Target, the Obg domain of the GTPase Obg from Mycoplasmopsis pulmonis: MKFIDEITLNVKAGKGGNGMIAFRREAHVDRGGPSGGDGGNGGNIYFVGDLGKNTLLHLYLQKSIVGNNGVNGGRKNLYGAAGEDKFIKVPVGTVVYEGQKVIADIVEEKPYLIAKGGRGGRGNTKFKTAKNKAPRISENGLPGESKKLTLVLKVL

Starting minibinder: MKVSYKEFLKDFAKKHKFVYDEKENTLKPIGGNRLLTIHPPKEKYLTKEEYEEGYEEMKEALKDVYKENYGEDIQ

Computed backbone of the complex, before any changes:
Amino acid sequence: MKFIDEITLNVKAGKGGNGMIAFRREAHVDRGGPSGGDGGNGGNIYFVGDLGKNTLLHLYLQKSIVGNNGVNGGRKNLYGAAGEDKFIKVPVGTVVYEGQKVIADIVEEKPYLIAKGGRGGRGNTKFKTAKNKAPRISENGLPGESKKLTLVLKVL
Amino acid sequence: MKVSYKEFLKDFAKKHKFVYDEKENTLKPIGGNRLLTIHPPKEKYLTKEEYEEGYEEMKEALKDVYKENYGEDIQ
Repeated sequence: MKFIDEITLNVKAGKGGNGMIAFRREAHVDRGGPSGGDGGNGGNIYFVGDLGKNTLLHLYLQKSIVGNNGVNGGRKNLYGAAGEDKFIKVPVGTVVYEGQKVIADIVEEKPYLIAKGGRGGRGNTKFKTAKNKAPRISENGLPGESKKLTLVLKVL
Repeated sequence: MKVSYKEFLKDFAKKHKFVYDEKENTLKPIGGNRLLTIHPPKEKYLTKEEYEEGYEEMKEALKDVYKENYGEDIQ
């Protein structure tokens, strides 16, 4: 087995889904109110310590990790599903750097948050007001956190 | 006098510290990252009355976004 004890790795957590612009269509009603649902949050990226791993080779070969996006909102107030979190196994003893800053020191077999998913956007239902009962505006989802990381596996 | 809906959005954005992307029909607070998508109404041009009414409606619709980004009420 080849030992790889220092790598660089790009991570990008999931993007939030966009909010929807939609309107109800009802019989004998000229104008329906808003019915666009919110987008779901993007998924987070976690590293999980693993005592059974002794190399960073599997991450060296991947080069990048991309989280799961949230789903856009839909018609009839349909909320978009959240993107699932990703859990990436790394050896216990791994230190995670962003530039010179330590962002995680992987000392246990527990999840460490590495990159946070983006917040989902509001659908047009959330922009309804007394003066504008059928708004034609929605909010886009936010991007997830994007980081360039250096992982160093320390020999204890 | 008639003003296009795009000219209305440009005027609103300039006055209230938003960036209007004419090609995408989006608004974004300056320095913020919340992007708002607009679906223009069917009419191409606004009368004076429609402009004034639409302006107040847009202020009301965006007051929370404005406060979230700038920490103050939209005027």

All structures and binding effects described here are computed predictions rather than measurements.

## Mutant 1: N33Y

Binder Asn33 lies in a loop and rests against target Leu142. Its substitution with tyrosine is predicted to be neutral, and the starting design remains the parent sequence. The ring only grazes Leu142, and although binder Leu62 and Val65 gain contact with target Phe127, there is no net benefit.

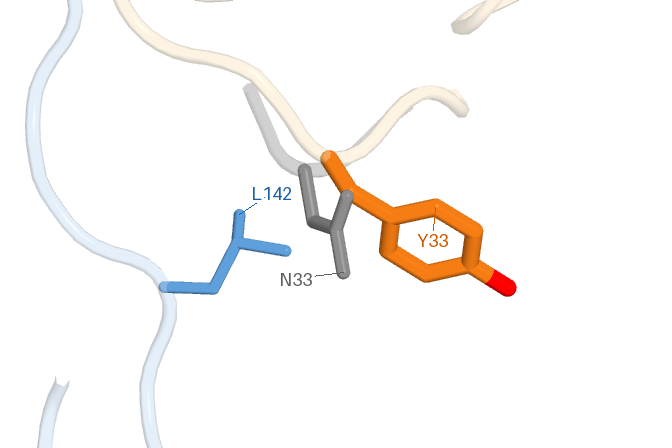
N33Y beside target Leu142, with the old side chain in gray, the new one in orange and the target in blue. In every panel, a dashed line is a polar contact in that particular model; the text goes by what most predictions agree on, which may be fewer bonds.

## Mutant 2: E68V

Glu68, in the binder's second helix, forms a salt bridge with target Arg122. With valine here, the modelled interaction is essentially unchanged, and the parent sequence is kept. Val68 has no stable partner on the target, but binder Asp64 now pairs with Arg122, which may compensate for the missing carboxylate.

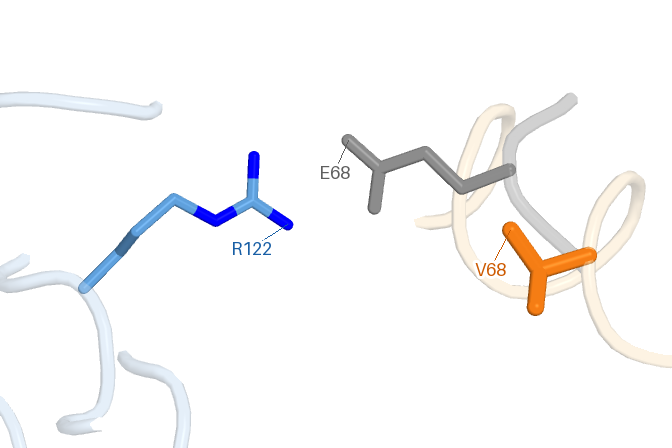
E68V shown with target Arg122.

## Mutant 3: L36D

Aspartate replaces Leu36, which sits in the binder's third strand against target Phe127, Ile137 and Glu139. The mutant is predicted to bind far more weakly and is discarded. No reliable bound arrangement emerges. A likely cause is the placement of a short, charged side chain beside hydrophobic residues and an acidic one.

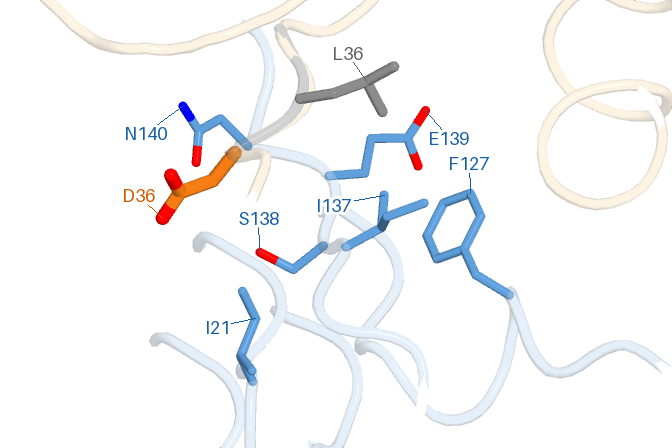
L36D among target residues including Phe127, Ile137 and Glu139.

## Mutant 4: L35N

Binder loop residue Leu35 lies against target Asn140, and their backbones are hydrogen-bonded. Asparagine at this position is predicted to be beneficial, so L35N enters the parent sequence. Asn35 preserves these contacts, while binder Arg34 gains a hydrogen bond to the Asn140 backbone and is no longer close to the positive charge of target Arg122. That adjustment may contribute, but a simpler inference is that a polar side chain suits this polar neighbor better than leucine does.

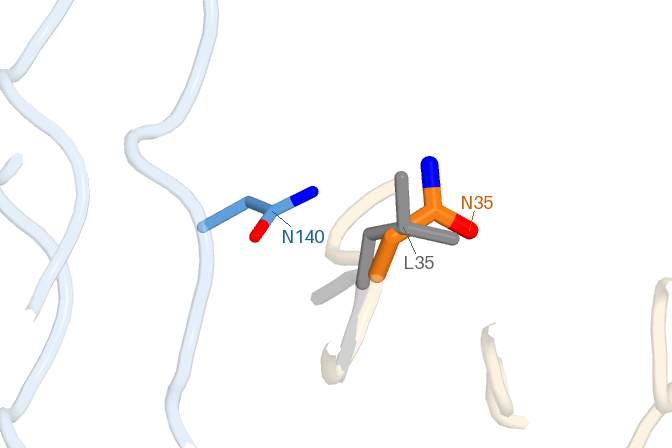
L35N next to target Asn140.

## Mutant 5: E57Y

In the binder's second helix, Glu57 touches target Lys131. Tyrosine is predicted to be tolerated without advantage and is not adopted. It hydrogen-bonds to the backbone of target Phe127 and meets target Thr129 and Asn132. However, binder Met58 and Leu62 lose contact with target Ile137, as does binder Glu60 with Thr129, so gains and losses plausibly cancel.

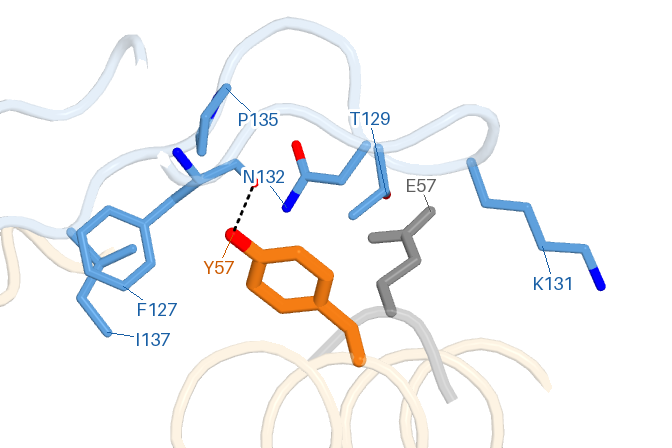
E57Y with nearby target residues, including Phe127, Thr129, Lys131 and Asn132.

## Mutant 6: L36R

This substitution puts arginine where binder Leu36 meets target Phe127, Ile137 and Glu139. It is predicted to be severely damaging, and leucine stays. The binder can no longer be placed with confidence. Although arginine could in principle pair with Glu139, the cost of bringing a charge against Phe127 and Ile137 probably dominates.

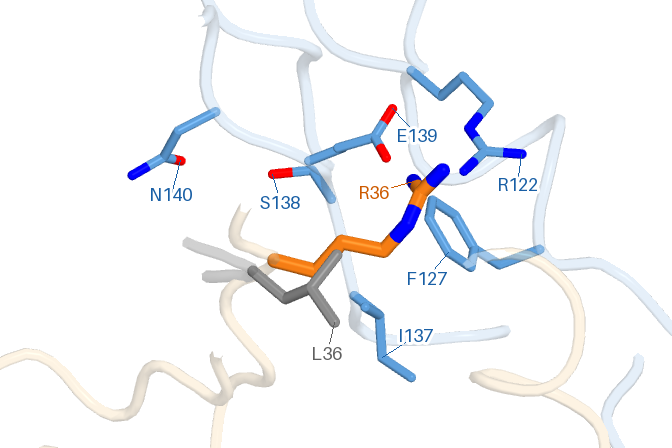
L36R laid onto the parent's pose, with target residues including Phe127, Ile137 and Glu139.

## Mutant 7: T37I

Thr37, in the binder's third strand, pairs its backbone with that of target Ser138 and also hydrogen-bonds to target Asn140. The isoleucine mutant is far inferior by the score and is dropped. Backbone pairing survives, but the side chain merely leans on Asn140, and binder Arg34 loses its bond to that residue's backbone. Nonpolar contact appears to be a poor replacement for the threonine hydroxyl.

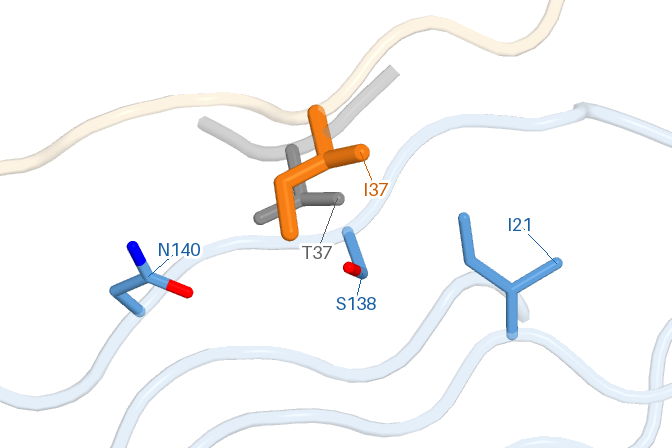
T37I with target Ile21, Ser138 and Asn140.

## Mutant 8: T37H

Histidine takes the place of binder Thr37, the hydrogen-bonding partner of target Ser138 and Asn140. The modelled interaction gets much weaker, and threonine is retained. His37 keeps only the backbone link to Ser138, while binder Arg34 loses contacts with target Gly120, Asn140 and Leu142. Polarity alone seems insufficient, perhaps because the bulky imidazole cannot put a donor or acceptor where the hydroxyl sits.

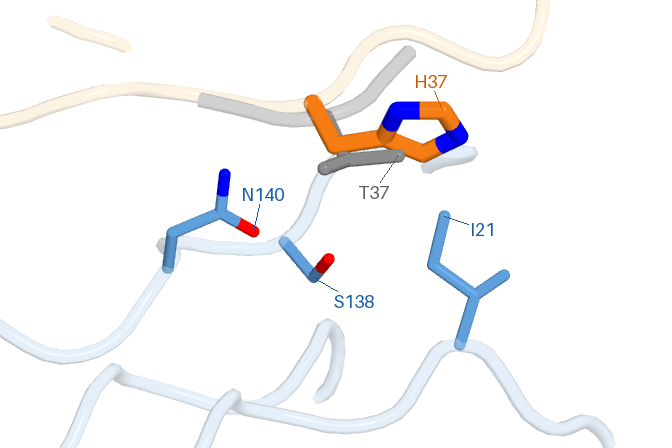
T37H beside target Ile21, Ser138 and Asn140.

## Mutant 9: T37V

Valine closely matches the shape of binder Thr37, which bonds to target Ser138 and Asn140, but carries a methyl group in place of the hydroxyl. The substitution is predicted to be strongly deleterious and is rejected. Again the backbone bond to Ser138 persists and the bond to Asn140 disappears. With size nearly constant, this is the clearest indication that the hydroxyl itself matters.

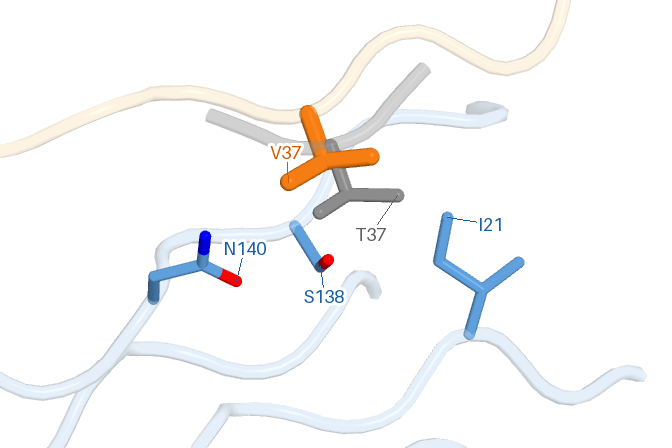
T37V and the neighboring target residues Ile21, Ser138 and Asn140.

## Mutant 10: L62K

Leu62 projects from the binder's second helix onto target Ile137. With lysine here, the binder is predicted to bind much more weakly, so the parent sequence stands. Lys62 finds no lasting contact, and the binder shifts on the target. Binder His39 gains a hydrogen bond to target Ser138, while binder Arg34 loses its bond to the backbone of target Gly120. The charge probably disrupts hydrophobic packing that helps seat the helix.

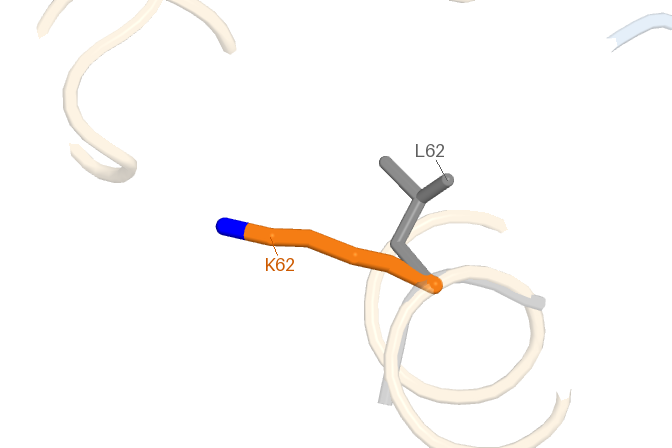
L62K with the parent binder laid onto the new pose and no target residue near enough to draw.

## Mutant 11: L36K

Lysine is substituted for binder Leu36, the strand residue touching target Phe127, Ile137 and Glu139. By the score, this mutant is greatly inferior, and it is set aside. As with aspartate and arginine, no dependable pose is obtained. The shared result for charges of either sign suggests that the site needs a hydrophobic side chain.

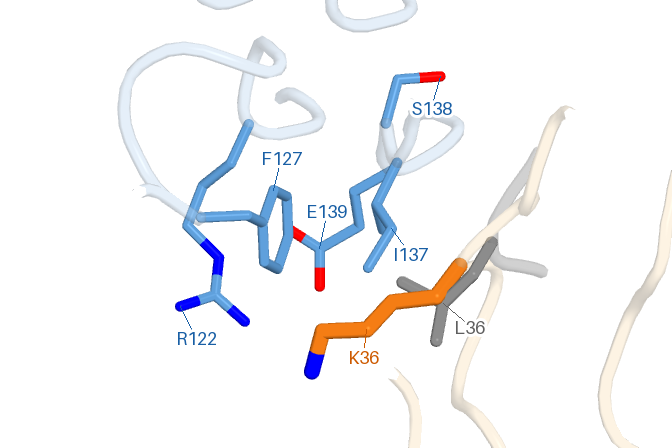
L36K with target Arg122, Phe127, Ile137, Ser138 and Glu139.

## Mutant 12: R34Y

Binder loop residue Arg34 forms a salt bridge with target Glu139 and hydrogen-bonds to the backbones of target Gly120 and Asn140. It also lies along Glu139 and target Leu142, near the like charge of target Arg119. Tyrosine is predicted to be highly damaging and is not kept. The ring still touches Glu139 and Leu142 but makes none of the polar interactions, and packing by binder Asn35 and Leu62 is lost. The missing charge pair is a likely cause.

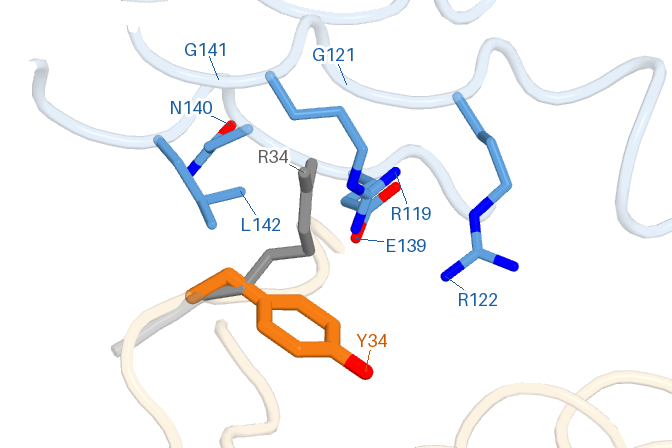
R34Y among target residues including Arg119, Glu139, Asn140 and Leu142.

## Mutant 13: N35K

Binder Asn35, which contacts target Asn140 and bonds to its backbone, becomes lysine. Predicted binding is about as tight as before, and asparagine remains. Lys35 makes the same contacts, although binder Arg34 loses its hydrogen bonds to the backbones of target Gly120 and Asn140. Those bonds therefore seem dispensable, which favors polarity at position 35 as the explanation for the L35N gain.

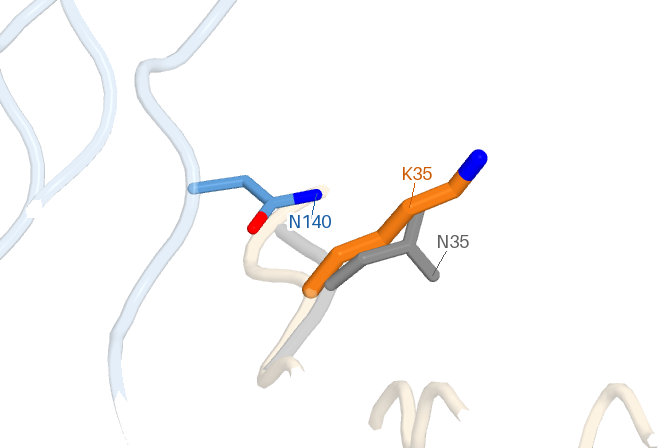
N35K alongside target Asn140.

## Mutant 14: N33I

In the current parent sequence, binder Asn33 only brushes target Leu142. Isoleucine is predicted to be neutral and is not carried forward. It sits more fully against Leu142, while binder Arg34 again gives up its bonds to the target backbone. Added hydrophobic contact here apparently has little value.

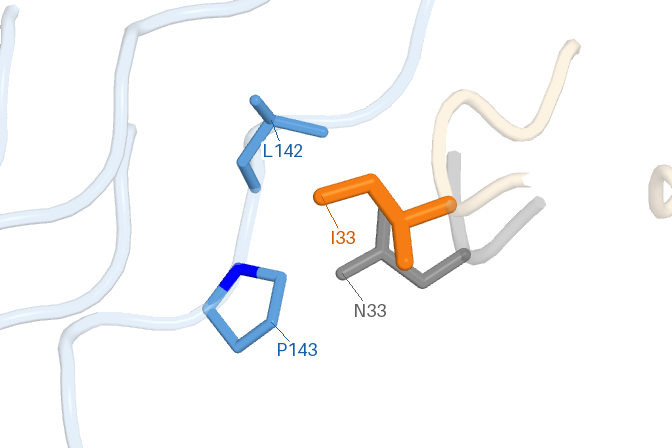
N33I near target Leu142 and Pro143.

## Mutant 15: L62Y

Tyrosine replaces binder Leu62, the helix residue resting on target Ile137. The modelled interaction gets weaker, though less severely than with lysine, and leucine is kept. Tyr62 makes no persistent target contact. New contacts from binder Glu57 to target Asn132 and from binder Ala61 to target Phe127 do not make up the difference. The larger, hydroxyl-bearing ring probably fits poorly in a space suited to leucine.

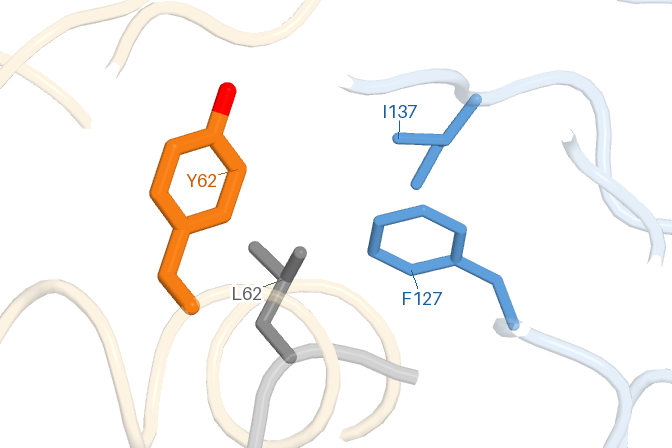
L62Y with target Phe127 and Ile137.

## Mutant 16: H39Q

His39, in the loop after the binder's third strand, touches target Ile21 and Arg136 and hydrogen-bonds to Arg136 through its backbone. The glutamine mutant is predicted to bind more tightly and becomes the parent sequence, retaining L35N. Gln39 preserves the Ile21 contact and the backbone pairing, and its side chain now hydrogen-bonds to Arg136. A flexible amide is plausibly a better partner for this arginine. The gain comes even though binder Arg34 loses its bonds to the target backbone.

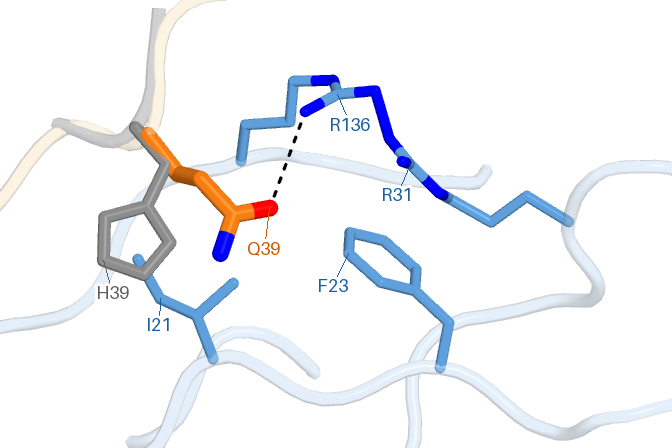
H39Q with target Ile21, Phe23, Arg31 and Arg136.

## Mutant 17: A61S

Ala61, in the binder's second helix, makes only glancing contact with target Phe127, Thr129 and Ile137. Serine is predicted to be advantageous, and A61S joins L35N and H39Q in the parent sequence. Ser61 hydrogen-bonds to the Phe127 backbone and to target Asn132, which also gains contact with binder Glu57. The hydroxyl seems small enough to reach these polar groups without displacing the surrounding packing.

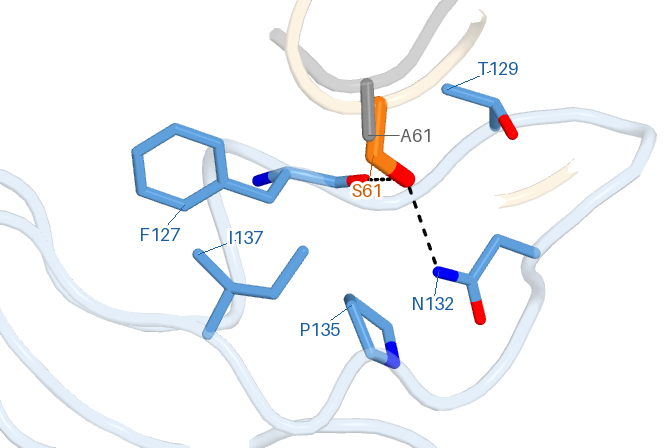
A61S among target residues including Phe127, Thr129, Asn132 and Ile137.

## Mutant 18: N69F

Binder Asn69, further along the second helix, has no consistent contact with the target. Changing it to phenylalanine leaves the modelled interaction about the same, and the substitution is not adopted. The ring also fails to engage the target, so its hydrophobic surface presumably goes unused at the interface.

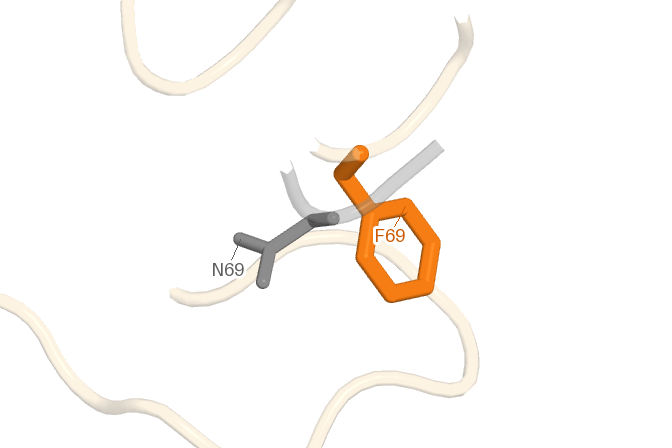
N69F, with no target residue close enough to be shown.

## Mutant 19: N33Y

Tyrosine again replaces binder Asn33, which lies against target Leu142 in the updated parent sequence. The substitution is predicted to be tolerated but brings no gain, so asparagine stays. Tyr33 only skims Leu142. Binder Glu60 acquires hydrogen bonds to target Thr129 and the backbone of target Lys131, and the contacts do not explain why these add nothing.

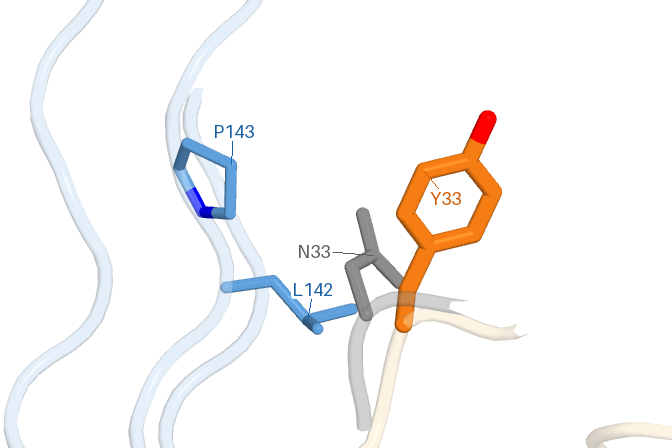
N33Y beside target Leu142 and Pro143.

## Final design and target preferences

The best design is mutant 17, carrying L35N, H39Q and A61S. Its interface is modelled with confidence, and it is predicted to bind far more tightly than the starting minibinder.

Final sequence: MKVSYKEFLKDFAKKHKFVYDEKENTLKPIGGNRNLTIQPPKEKYLTKEEYEEGYEEMKESLKDVYKENYGEDIQ

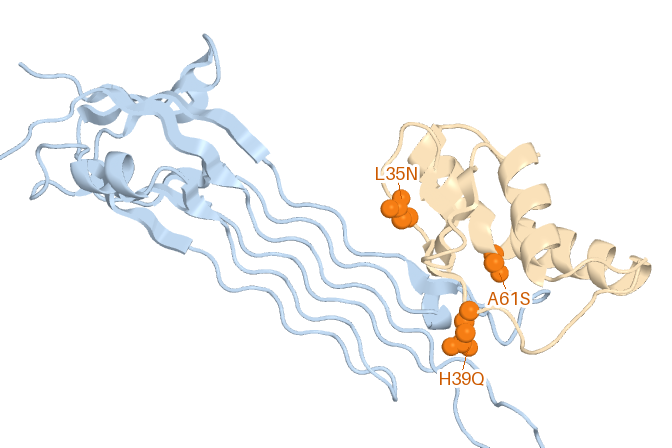
The whole final complex, with the target in pale blue, the binder in pale orange and the side chains changed by L35N, H39Q and A61S as orange spheres.

The predictions favor a binder whose residues 35 to 39 pair through their backbone with target Asn140, Ser138 and Arg136, supported by closely matched side chains. Binder position 36 calls for a hydrophobic residue such as leucine against target Phe127 and Ile137. Position 37 favors threonine, whose hydroxyl reaches target Asn140, and position 34 favors arginine opposite target Glu139. From the second helix, binder Leu62 covers the same hydrophobic patch as Leu36. Binder Ile38, Met58 and Val65 also touch this patch, although their importance is untested.

The predicted gains come from modest, uncharged polar side chains around this core: asparagine at binder position 35, where lysine does about as well, glutamine at 39 for target Arg136, and serine at 61 for target Asn132 and the Phe127 backbone. The substitutions tried at binder positions 33, 57, 68 and 69 make little difference. The predictions argue against a charge at 36, lysine or tyrosine at 62, loss of the hydroxyl at 37, and trading the salt bridge at 34 for aromatic contact.